# Shaping a minibinder for a Streptomyces helicase

The target is a DEAD/DEAH box helicase family protein from Streptomyces, possibly a single domain of it: MVLACGTGKTLIALRAAEALDTRLLLVWCRSRDLIGQWAQAARADGRREPLMAVSSLEAHKHPVLAEAEASSTGSGEYLAYWLAQRAKKNEPATVFVTLDSLLRIEEIQHSVFPAAVFDLAFADEAHRTAGG

The starting binder has 73 residues: HSHRALLQRFFNKLGIVGVIFLDDGEIDVEEIRPLHEKEKKIRAEFLKTDDPEKKKELAKQMMEVGEEVDKLQ

The predicted pose of the binder on its target:
């Protein structure tokens, strides 16, 4: 397989998730632009699971997200419900977050979130972690 | 400042302790797989038990696995 520069890391990560038998995948992206790139890469790789962007962005207004058939929500409560439904049915799903949206997830974890536990998480472009 | 420590703190609250940081270089799935499988088993027990003391012990074990994953990165 020939990978374009700048896309190979995303595809390698998605293939690693597949090799690790991941059902519920969480991807932290340093920027909202990376969410679009990940969603596009996932569909280009043939993945068909629901994609959810946790952001104030409205997916239907973002051409890349709309083309990838990704949903979006700014509500941690809705996200917890959405994940619980997928987990209950043993259905796959992939969730994209930024730092801001992680705070929203944290706010509801105690009350509703324990039923939907991610199998695997990637962090993309956290590259200022030298020495950490 | 590093986002890594902050992210690890948030992921720990979600029950994910073995985060793979894509900036650290190559992902060696075969090297990670045993630790990932161990984490999955511990997480399954964690989710099944209602005993608070058992949950604390299992959370500690998951943290130790996460530290081992970090060493591979």
């Amino acid at each position: 397989m020939v990978l374009a520069c700048g896309t190979g890391k995303t595809l390698i990560a998605l293939r690693a998730a597949e090799a690790l038998d991941t059902r519920l995948l969480l991807v932290w992206c340093r920027s909202r632009d990376l969410i679009g790139q990940w969603a596009q890469a996932a569909r280009a790789d043939g993945r068909r699971e629901p994609l959810m962007a946790v952001s104030s962005l409205e997916a239907h207004k973002h051409p890349v997200l709309a083309e990838a058939e990704a949903s979006s929500t700014g509500s941690g409560e809705y996200l917890a419900y959405w994940l619980a439904q997928r987990a209950k049915k043993n259905e796959p799903a992939t969730v994209f977050v930024t730092l801001d949206s992680l705070l929203r997830i944290e706010e509801i974890q105690h009350s509703v979130f324990p039923a939907a536990v991610f199998d695997l998480a990637f962090a993309d472009e956290a590259h200022r972690t030298a020495g950490g | 400042h590093s986002h890594r420590a902050l992210l690890q703190r948030f992921f720990n609250k979600l029950g994910i302790v073995g985060v793979i940081f894509l900036d650290d270089g190559e992902i060696d799935v075969e090297e990670i797989r045993p630790l990932h499988e161990k984490e999955k088993k511990i997480r399954a027990e964690f989710l099944k038990t209602d005993d608070p003391e058992k949950k604390k012990e299992l959370a500690k074990q998951m943290m130790e696995v996460g530290e081992e994953v970090d060493k591979l990165q």

The site has three parts. The binder's first helix lies on a hydrophobic patch that includes target Trp28, Leu99, Leu102 and Leu103. The following loop runs along a target strand, making backbone hydrogen bonds with its Ala121 and Ala123. The second helix rests against target Ala16, Leu20 and Leu120.

All structures and binding effects here are computed, and it would take experiments to confirm them. Each mutant is compared with the working design, the best one so far. Residues belong to the binder unless marked as the target's.

## The first helix and the leucine patch

Is the mutant with isoleucine in place of Phe10 a stronger binder than the starting design?

Result: Yes, it is predicted to be much stronger. Phe10 spreads across target Leu99, Leu102, Leu103 and Glu106, while isoleucine touches just Leu102 and Leu103 of that patch. A compact, branched side chain may fit between these leucines more comfortably than a ring. This becomes the working design.

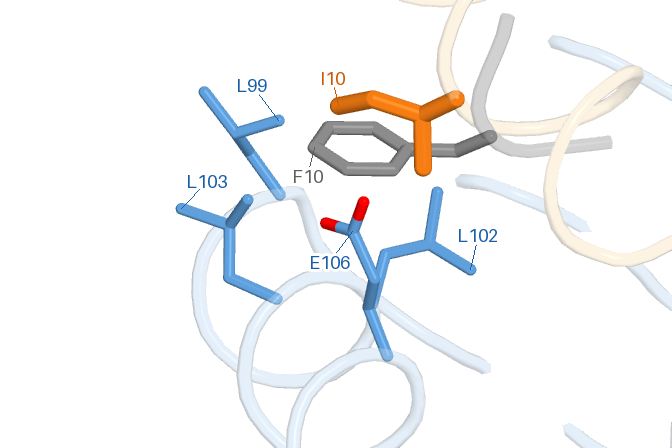
Isoleucine (new, orange) in place of Phe10 (old, gray), with target Leu99, Leu102, Leu103 and Glu106 in blue. These views use one predicted model apiece and draw its polar contacts as dashes; some don't hold up in repeat predictions, and the text doesn't count them.

## The central loop and its flanking helices

Does the mutant with tyrosine in place of Phe46 and isoleucine in place of Val65 bind better or worse?

Result: Neither; predicted binding is about the same. Either ring at position 46, in the second helix, rests on target Ala116, and position 65, in the third, has no lasting target contact before or after. These conservative substitutions are not kept.

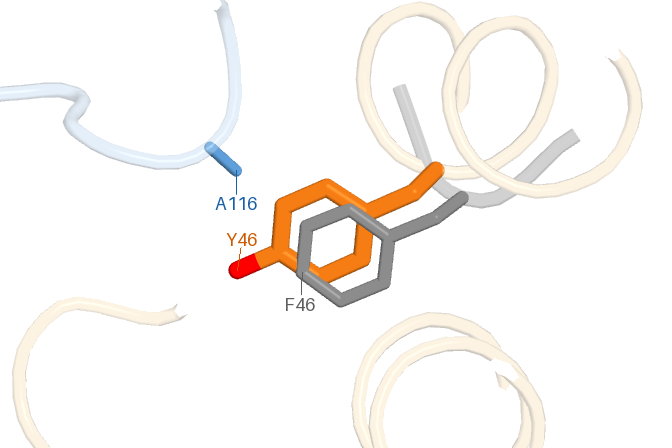
Tyrosine in place of Phe46, beside target Ala116.

What impact does tyrosine in place of Asp23 have on binding strength?

Result: Computed binding is essentially unaffected. This loop aspartate hydrogen-bonds to the backbone of target Glu125, Ala126 and His127, but sits near the like charge of target Asp124. Tyrosine gives up both the bonds and the repulsion, and lies against target Glu125, His127 and Arg128. The effects may cancel, and Asp23 stays.

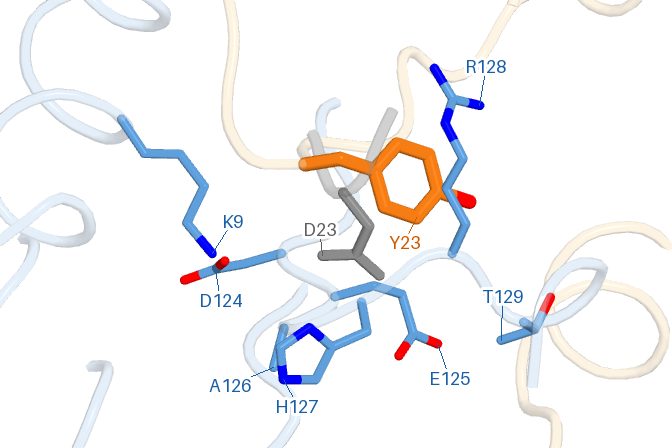
Tyrosine in place of Asp23, with target Lys9 and Asp124 through Thr129.

Does the mutant with methionine in place of Phe21 and asparagine in place of Arg43 lose affinity?

Result: Yes, predicted affinity falls sharply. In the loop, methionine keeps the ring's contact with target Ala123 but loses target Ala126. In the second helix, Arg43 donates hydrogen bonds to the backbone of target Ala116 and Phe118, whereas the shorter asparagine only grazes target Val117. Either loss could matter, and neither substitution is kept.

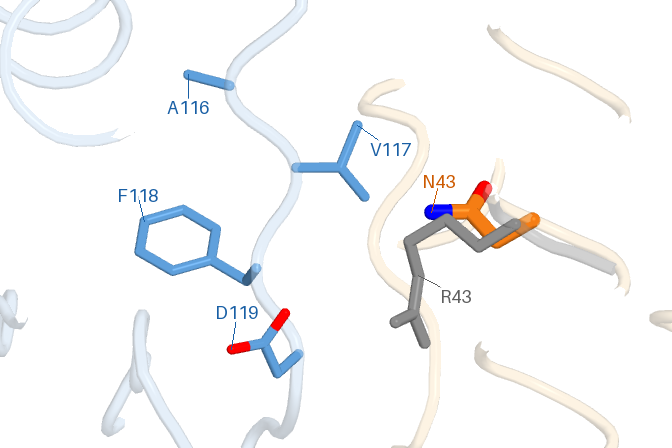
Asparagine in place of Arg43, near target Ala116 through Asp119.

Would glutamine in place of Leu14 and tryptophan in place of His36 leave binding unaffected?

Result: No, binding is expected to drop steeply. Leu14, at the end of the first helix, touches target Glu106 and Gln109, while the polar glutamine meets target Phe113 instead. In the second helix, tryptophan adds contact with target Asp119 but lacks the histidine's hydrogen bond to the backbone of target Leu20. The two effects cannot be separated, and both substitutions are dropped.

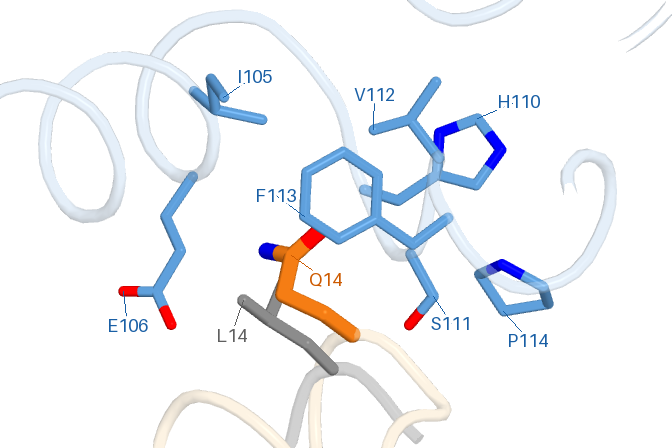
Glutamine in place of Leu14, with target Ile105, Glu106 and His110 through Pro114.

What does valine in place of Ile16 do to the strength of the complex?

Result: It weakens the modelled complex. The loop isoleucine touches target Ala115, whereas valine sits against target Phe118, Leu120 and Ala121. Meanwhile, Val19 loses target Ala121 and Phe122, and Phe11 loses target Trp28. The smaller side chain may settle in at its neighbours' expense, and Ile16 stays.

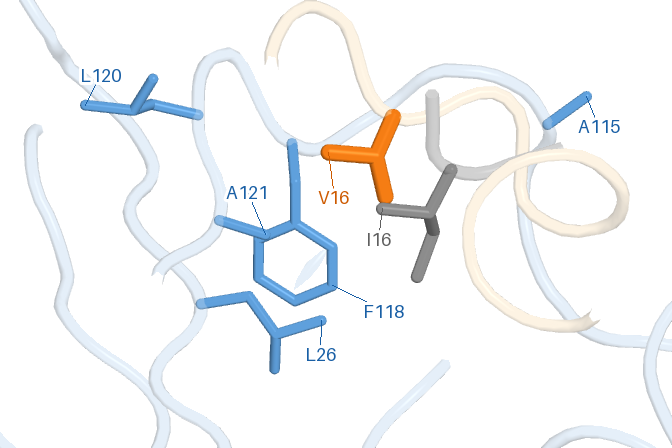
Valine in place of Ile16, among target Leu26, Ala115, Phe118, Leu120 and Ala121.

## Along the target strand

Does glutamate in place of Ile20 make a stronger binder than the working design?

Result: No, it is predicted to be weaker. Both residues make backbone hydrogen bonds with target Ala121 and Ala123 and lean on target Phe122, although Val19 loses its contact with that ring. The likely cost is holding a charge against a nonpolar surface, where it must shed water. Ile20 is retained.

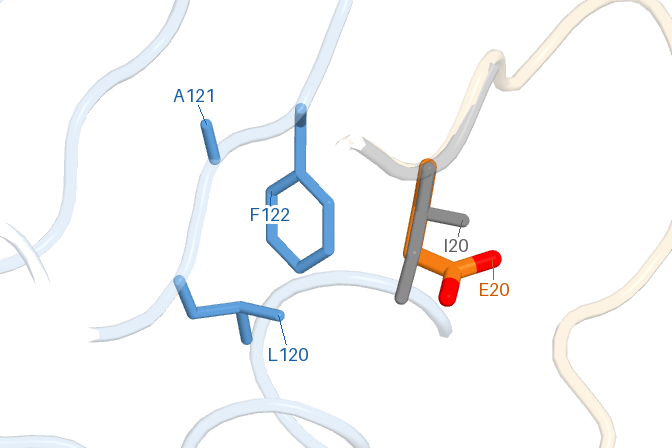
Glutamate in place of Ile20, beside target Leu120, Ala121 and Phe122.

Before ordering a mutant with isoleucine in place of Leu22 and tyrosine in place of Asp23, should you expect better or worse binding?

Result: Worse; predicted binding drops. Leu22 nestles among target Ala13, Trp38, Phe122 and Asp124. Isoleucine keeps the aromatic contacts but loses the alanine and aspartate, and tyrosine again forfeits the hydrogen bonds of Asp23. Since the tyrosine alone is neutral, suspicion falls on isoleucine, whose branch near the backbone may suit this pocket poorly. Neither is kept.

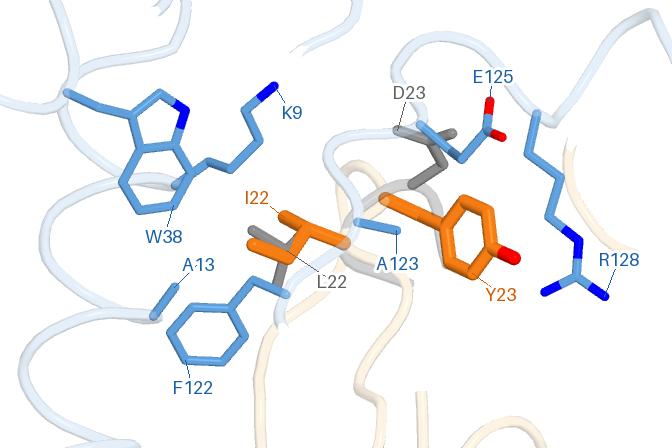
Isoleucine in place of Leu22 and tyrosine in place of Asp23, with target residues including Lys9, Ala13, Trp38, Phe122 and Glu125.

## Across the helices and the loop pocket

How do valine in place of Ile10 and glutamine in place of Arg43 affect binding strength?

Result: Computed binding strength decreases. Valine still reaches target Leu102 but no longer target Leu103, while glutamine preserves the arginine's hydrogen bonds to target Ala116 and Phe118. Valine may be too small for the patch, though the lost charge at position 43 could also count. The working design is unchanged.

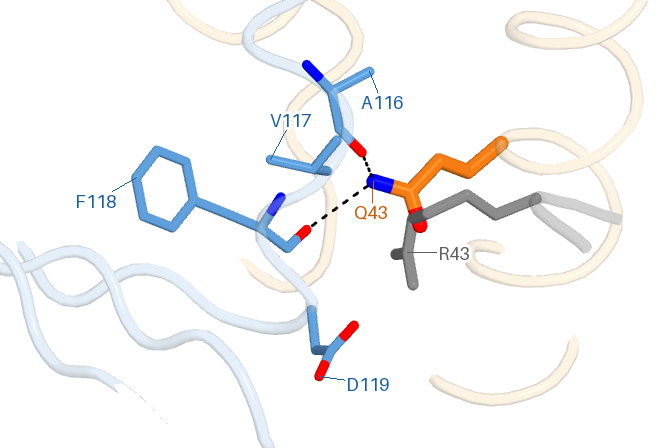
Glutamine in place of Arg43, near target Ala116 through Asp119.

Is affinity lost with tyrosine in place of Leu14 and asparagine in place of Arg43?

Result: Yes, a large loss is predicted. The bulkier tyrosine trades target Glu106 and Gln109 for target Ser111 and Phe113. Asparagine loses the arginine's hydrogen bonds and finds no stable partner. Both positions also feature in earlier steep drops, but always paired with another change, so the blame cannot be divided. The pair is set aside.

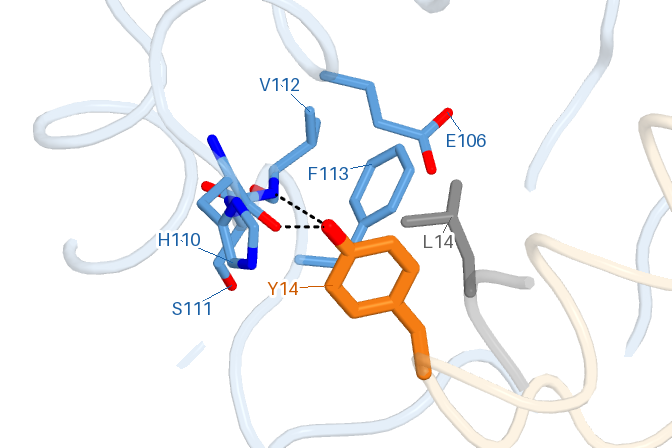
Tyrosine in place of Leu14, with the old binder laid onto the new pose near target Glu106 and His110 through Phe113.

Is it true that lysine in place of Leu22 and glutamine in place of Arg33 would leave binding as it is?

Result: No, modelled binding falls a long way. Glutamine, like Arg33, hydrogen-bonds to the backbone of target Ala19 and touches target Leu20. Lysine loses the leucine's packing with target Ala13, Trp38 and Phe122 and lies against target Lys9. A charge beside a like charge, at a largely hydrophobic pocket, is a plausible but unisolated cause. Neither substitution is carried forward.

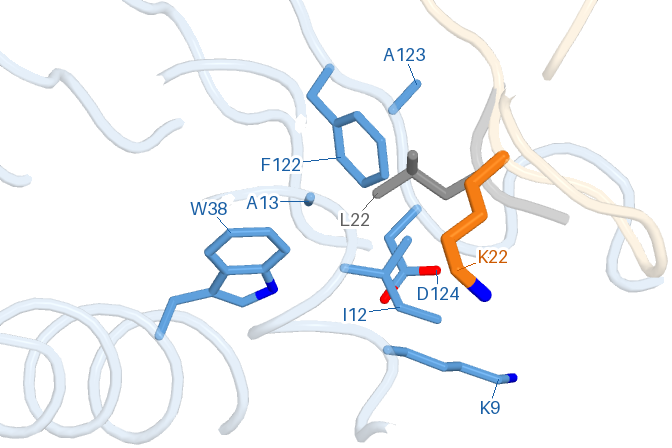
Lysine in place of Leu22, with target residues including Lys9, Ala13, Trp38 and Phe122.

## The rim of the interface

What do proline in place of Ala5 and proline in place of Val17 do to the complex?

Result: They are predicted to strengthen it. Neither position holds a target contact before or after. Elsewhere, Phe11 exchanges target Trp28 for target Leu26 and Ala121, and Lys13 gains a backbone hydrogen bond to target Gln109. Proline restricts the backbone, so early in the first helix or in the loop it may favor the bound shape. Which one helps is unknown, and both join Ile10 in the working design.

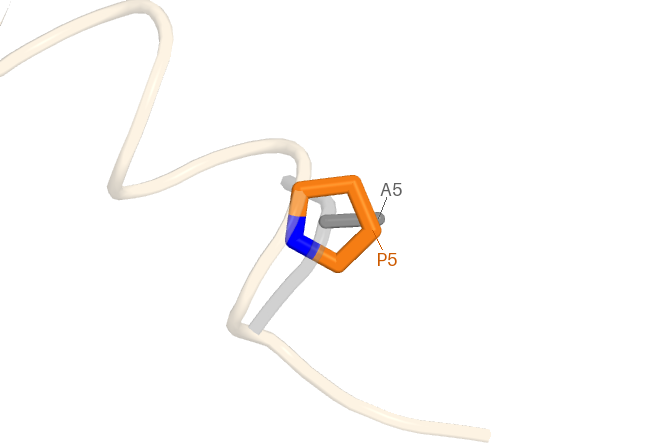
Proline in place of Ala5, with no target residue close enough to draw.

Is the mutant with phenylalanine in place of Gln8 and tyrosine in place of Phe46 stronger than this working design?

Result: No, its computed binding is weaker. Position 8, in the first helix, stays off the target. Phe46 now has no lasting contact either, while tyrosine reaches target Phe113. Val19 loses its hold on the target strand and His36 leaves target Leu20, which may outweigh the additions. Neither substitution is adopted.

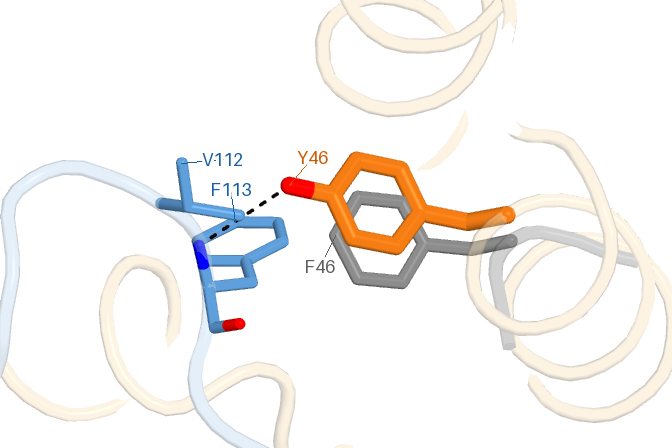
Tyrosine in place of Phe46, near target Val112 and Phe113.

Would a binder with methionine in place of Arg4 bind better or worse?

Result: Much worse, according to the prediction. This first-helix arginine only brushes target Ala126, and methionine likewise skims target Ala126 and His127. The contacts do not explain so large a drop. Arg4 stays.

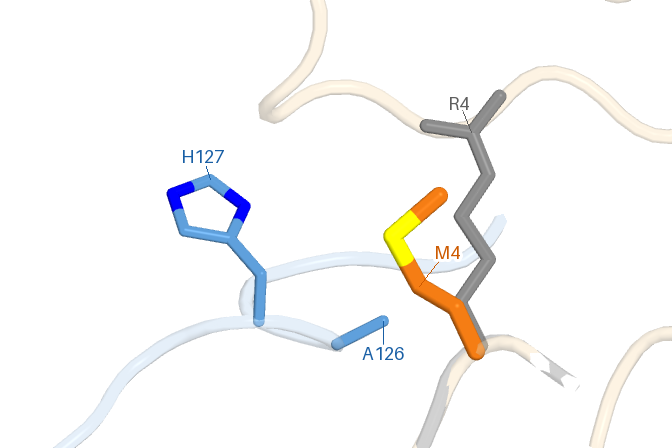
Methionine in place of Arg4, near target Ala126 and His127.

What is the impact of glycine in place of Asn12 and serine in place of Gly66?

Result: Predicted binding strength decreases greatly. Neither position engages the target in either form, yet Leu14 loses a backbone hydrogen bond with target Ala116, Leu47 leaves that same alanine, and Ile16 leaves target Ala121. Glycine might loosen the first helix, or serine might crowd the third. Both are discarded.

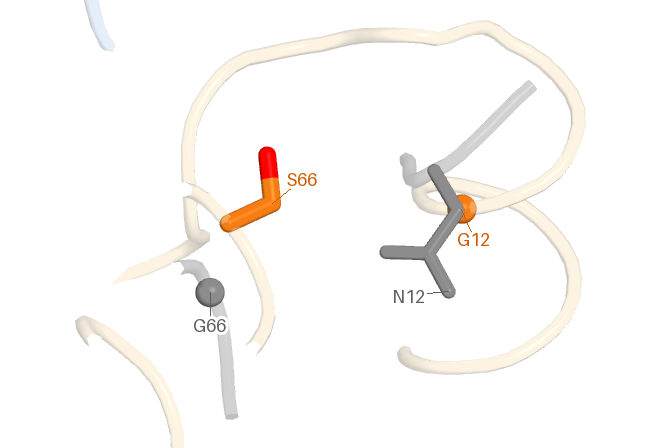
Glycine in place of Asn12 and serine in place of Gly66, with no target residue near enough to show.

Does the mutant with asparagine in place of Asp28 and tyrosine in place of Phe46 lose affinity?

Result: Yes, computed affinity falls. Loop position 28 has no persistent target contact either way. Tyrosine picks up target Ala116, but Lys13 loses its bond to target Gln109 and Ile16 parts from target Ala121. The cause may be indirect, and the working design stands.

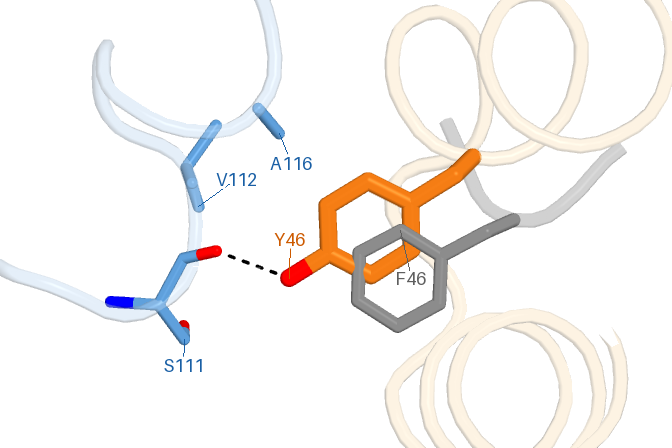
Tyrosine in place of Phe46, with target Ser111, Val112 and Ala116.

Would glutamate in place of Arg43 leave binding unaffected?

Result: No, binding is predicted to drop. Arg43 now rests on target Ala116. With glutamate the binder shifts, position 43 meets target Ile12, and Val19 comes away from the strand. Glutamate cannot donate the hydrogen bonds seen earlier with arginine and glutamine, so it may suit this stretch of target backbone poorly. Arg43 is retained.

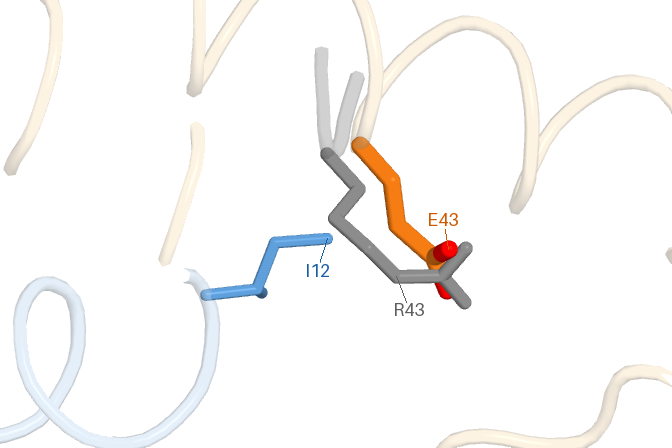
Glutamate in place of Arg43, with the old binder laid onto the new pose beside target Ile12.

## What this target wants from a binder

The best design carries Pro5, Ile10 and Pro17. Its interface is modelled with confidence, and it is predicted to bind far better than the start.

Its sequence is: HSHRPLLQRIFNKLGIPGVIFLDDGEIDVEEIRPLHEKEKKIRAEFLKTDDPEKKKELAKQMMEVGEEVDKLQ

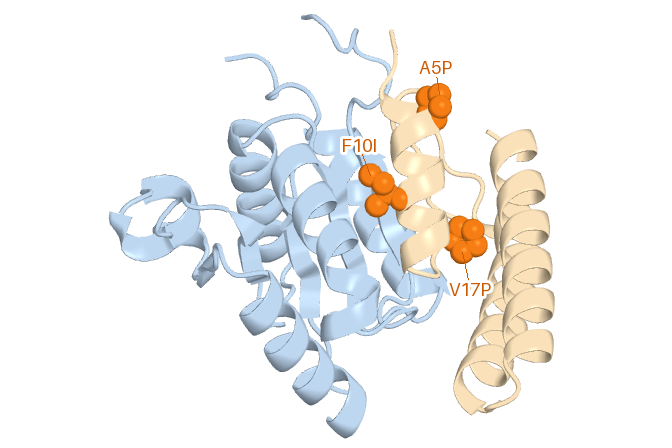
The final complex, with the target in pale blue, the binder in pale orange and the side chains of Pro5, Ile10 and Pro17 as orange spheres.

The predictions favor hydrophobic side chains of well-matched shape. On the target's leucine patch, isoleucine at position 10 does much better than phenylalanine, and valine may be too small. Leu6, Leu7 and Phe11 complete that face of the helix. Along the target strand, the models favor Ile16, Ile20 and Leu22, the latter two combining backbone hydrogen bonds with nonpolar packing. Position 23 accepts aspartate or tyrosine.

Near target Ala116, the predictions favor keeping leucine at position 14 and a long hydrogen-bond donor, arginine, at 43, though much of that evidence comes from paired substitutions. They also favor Arg4 and the two prolines together, despite little direct contact. They argue against glutamate at 20 or 43 and a shorter side chain at 16, and, less certainly, against lysine or isoleucine at 22 and glycine within the first helix.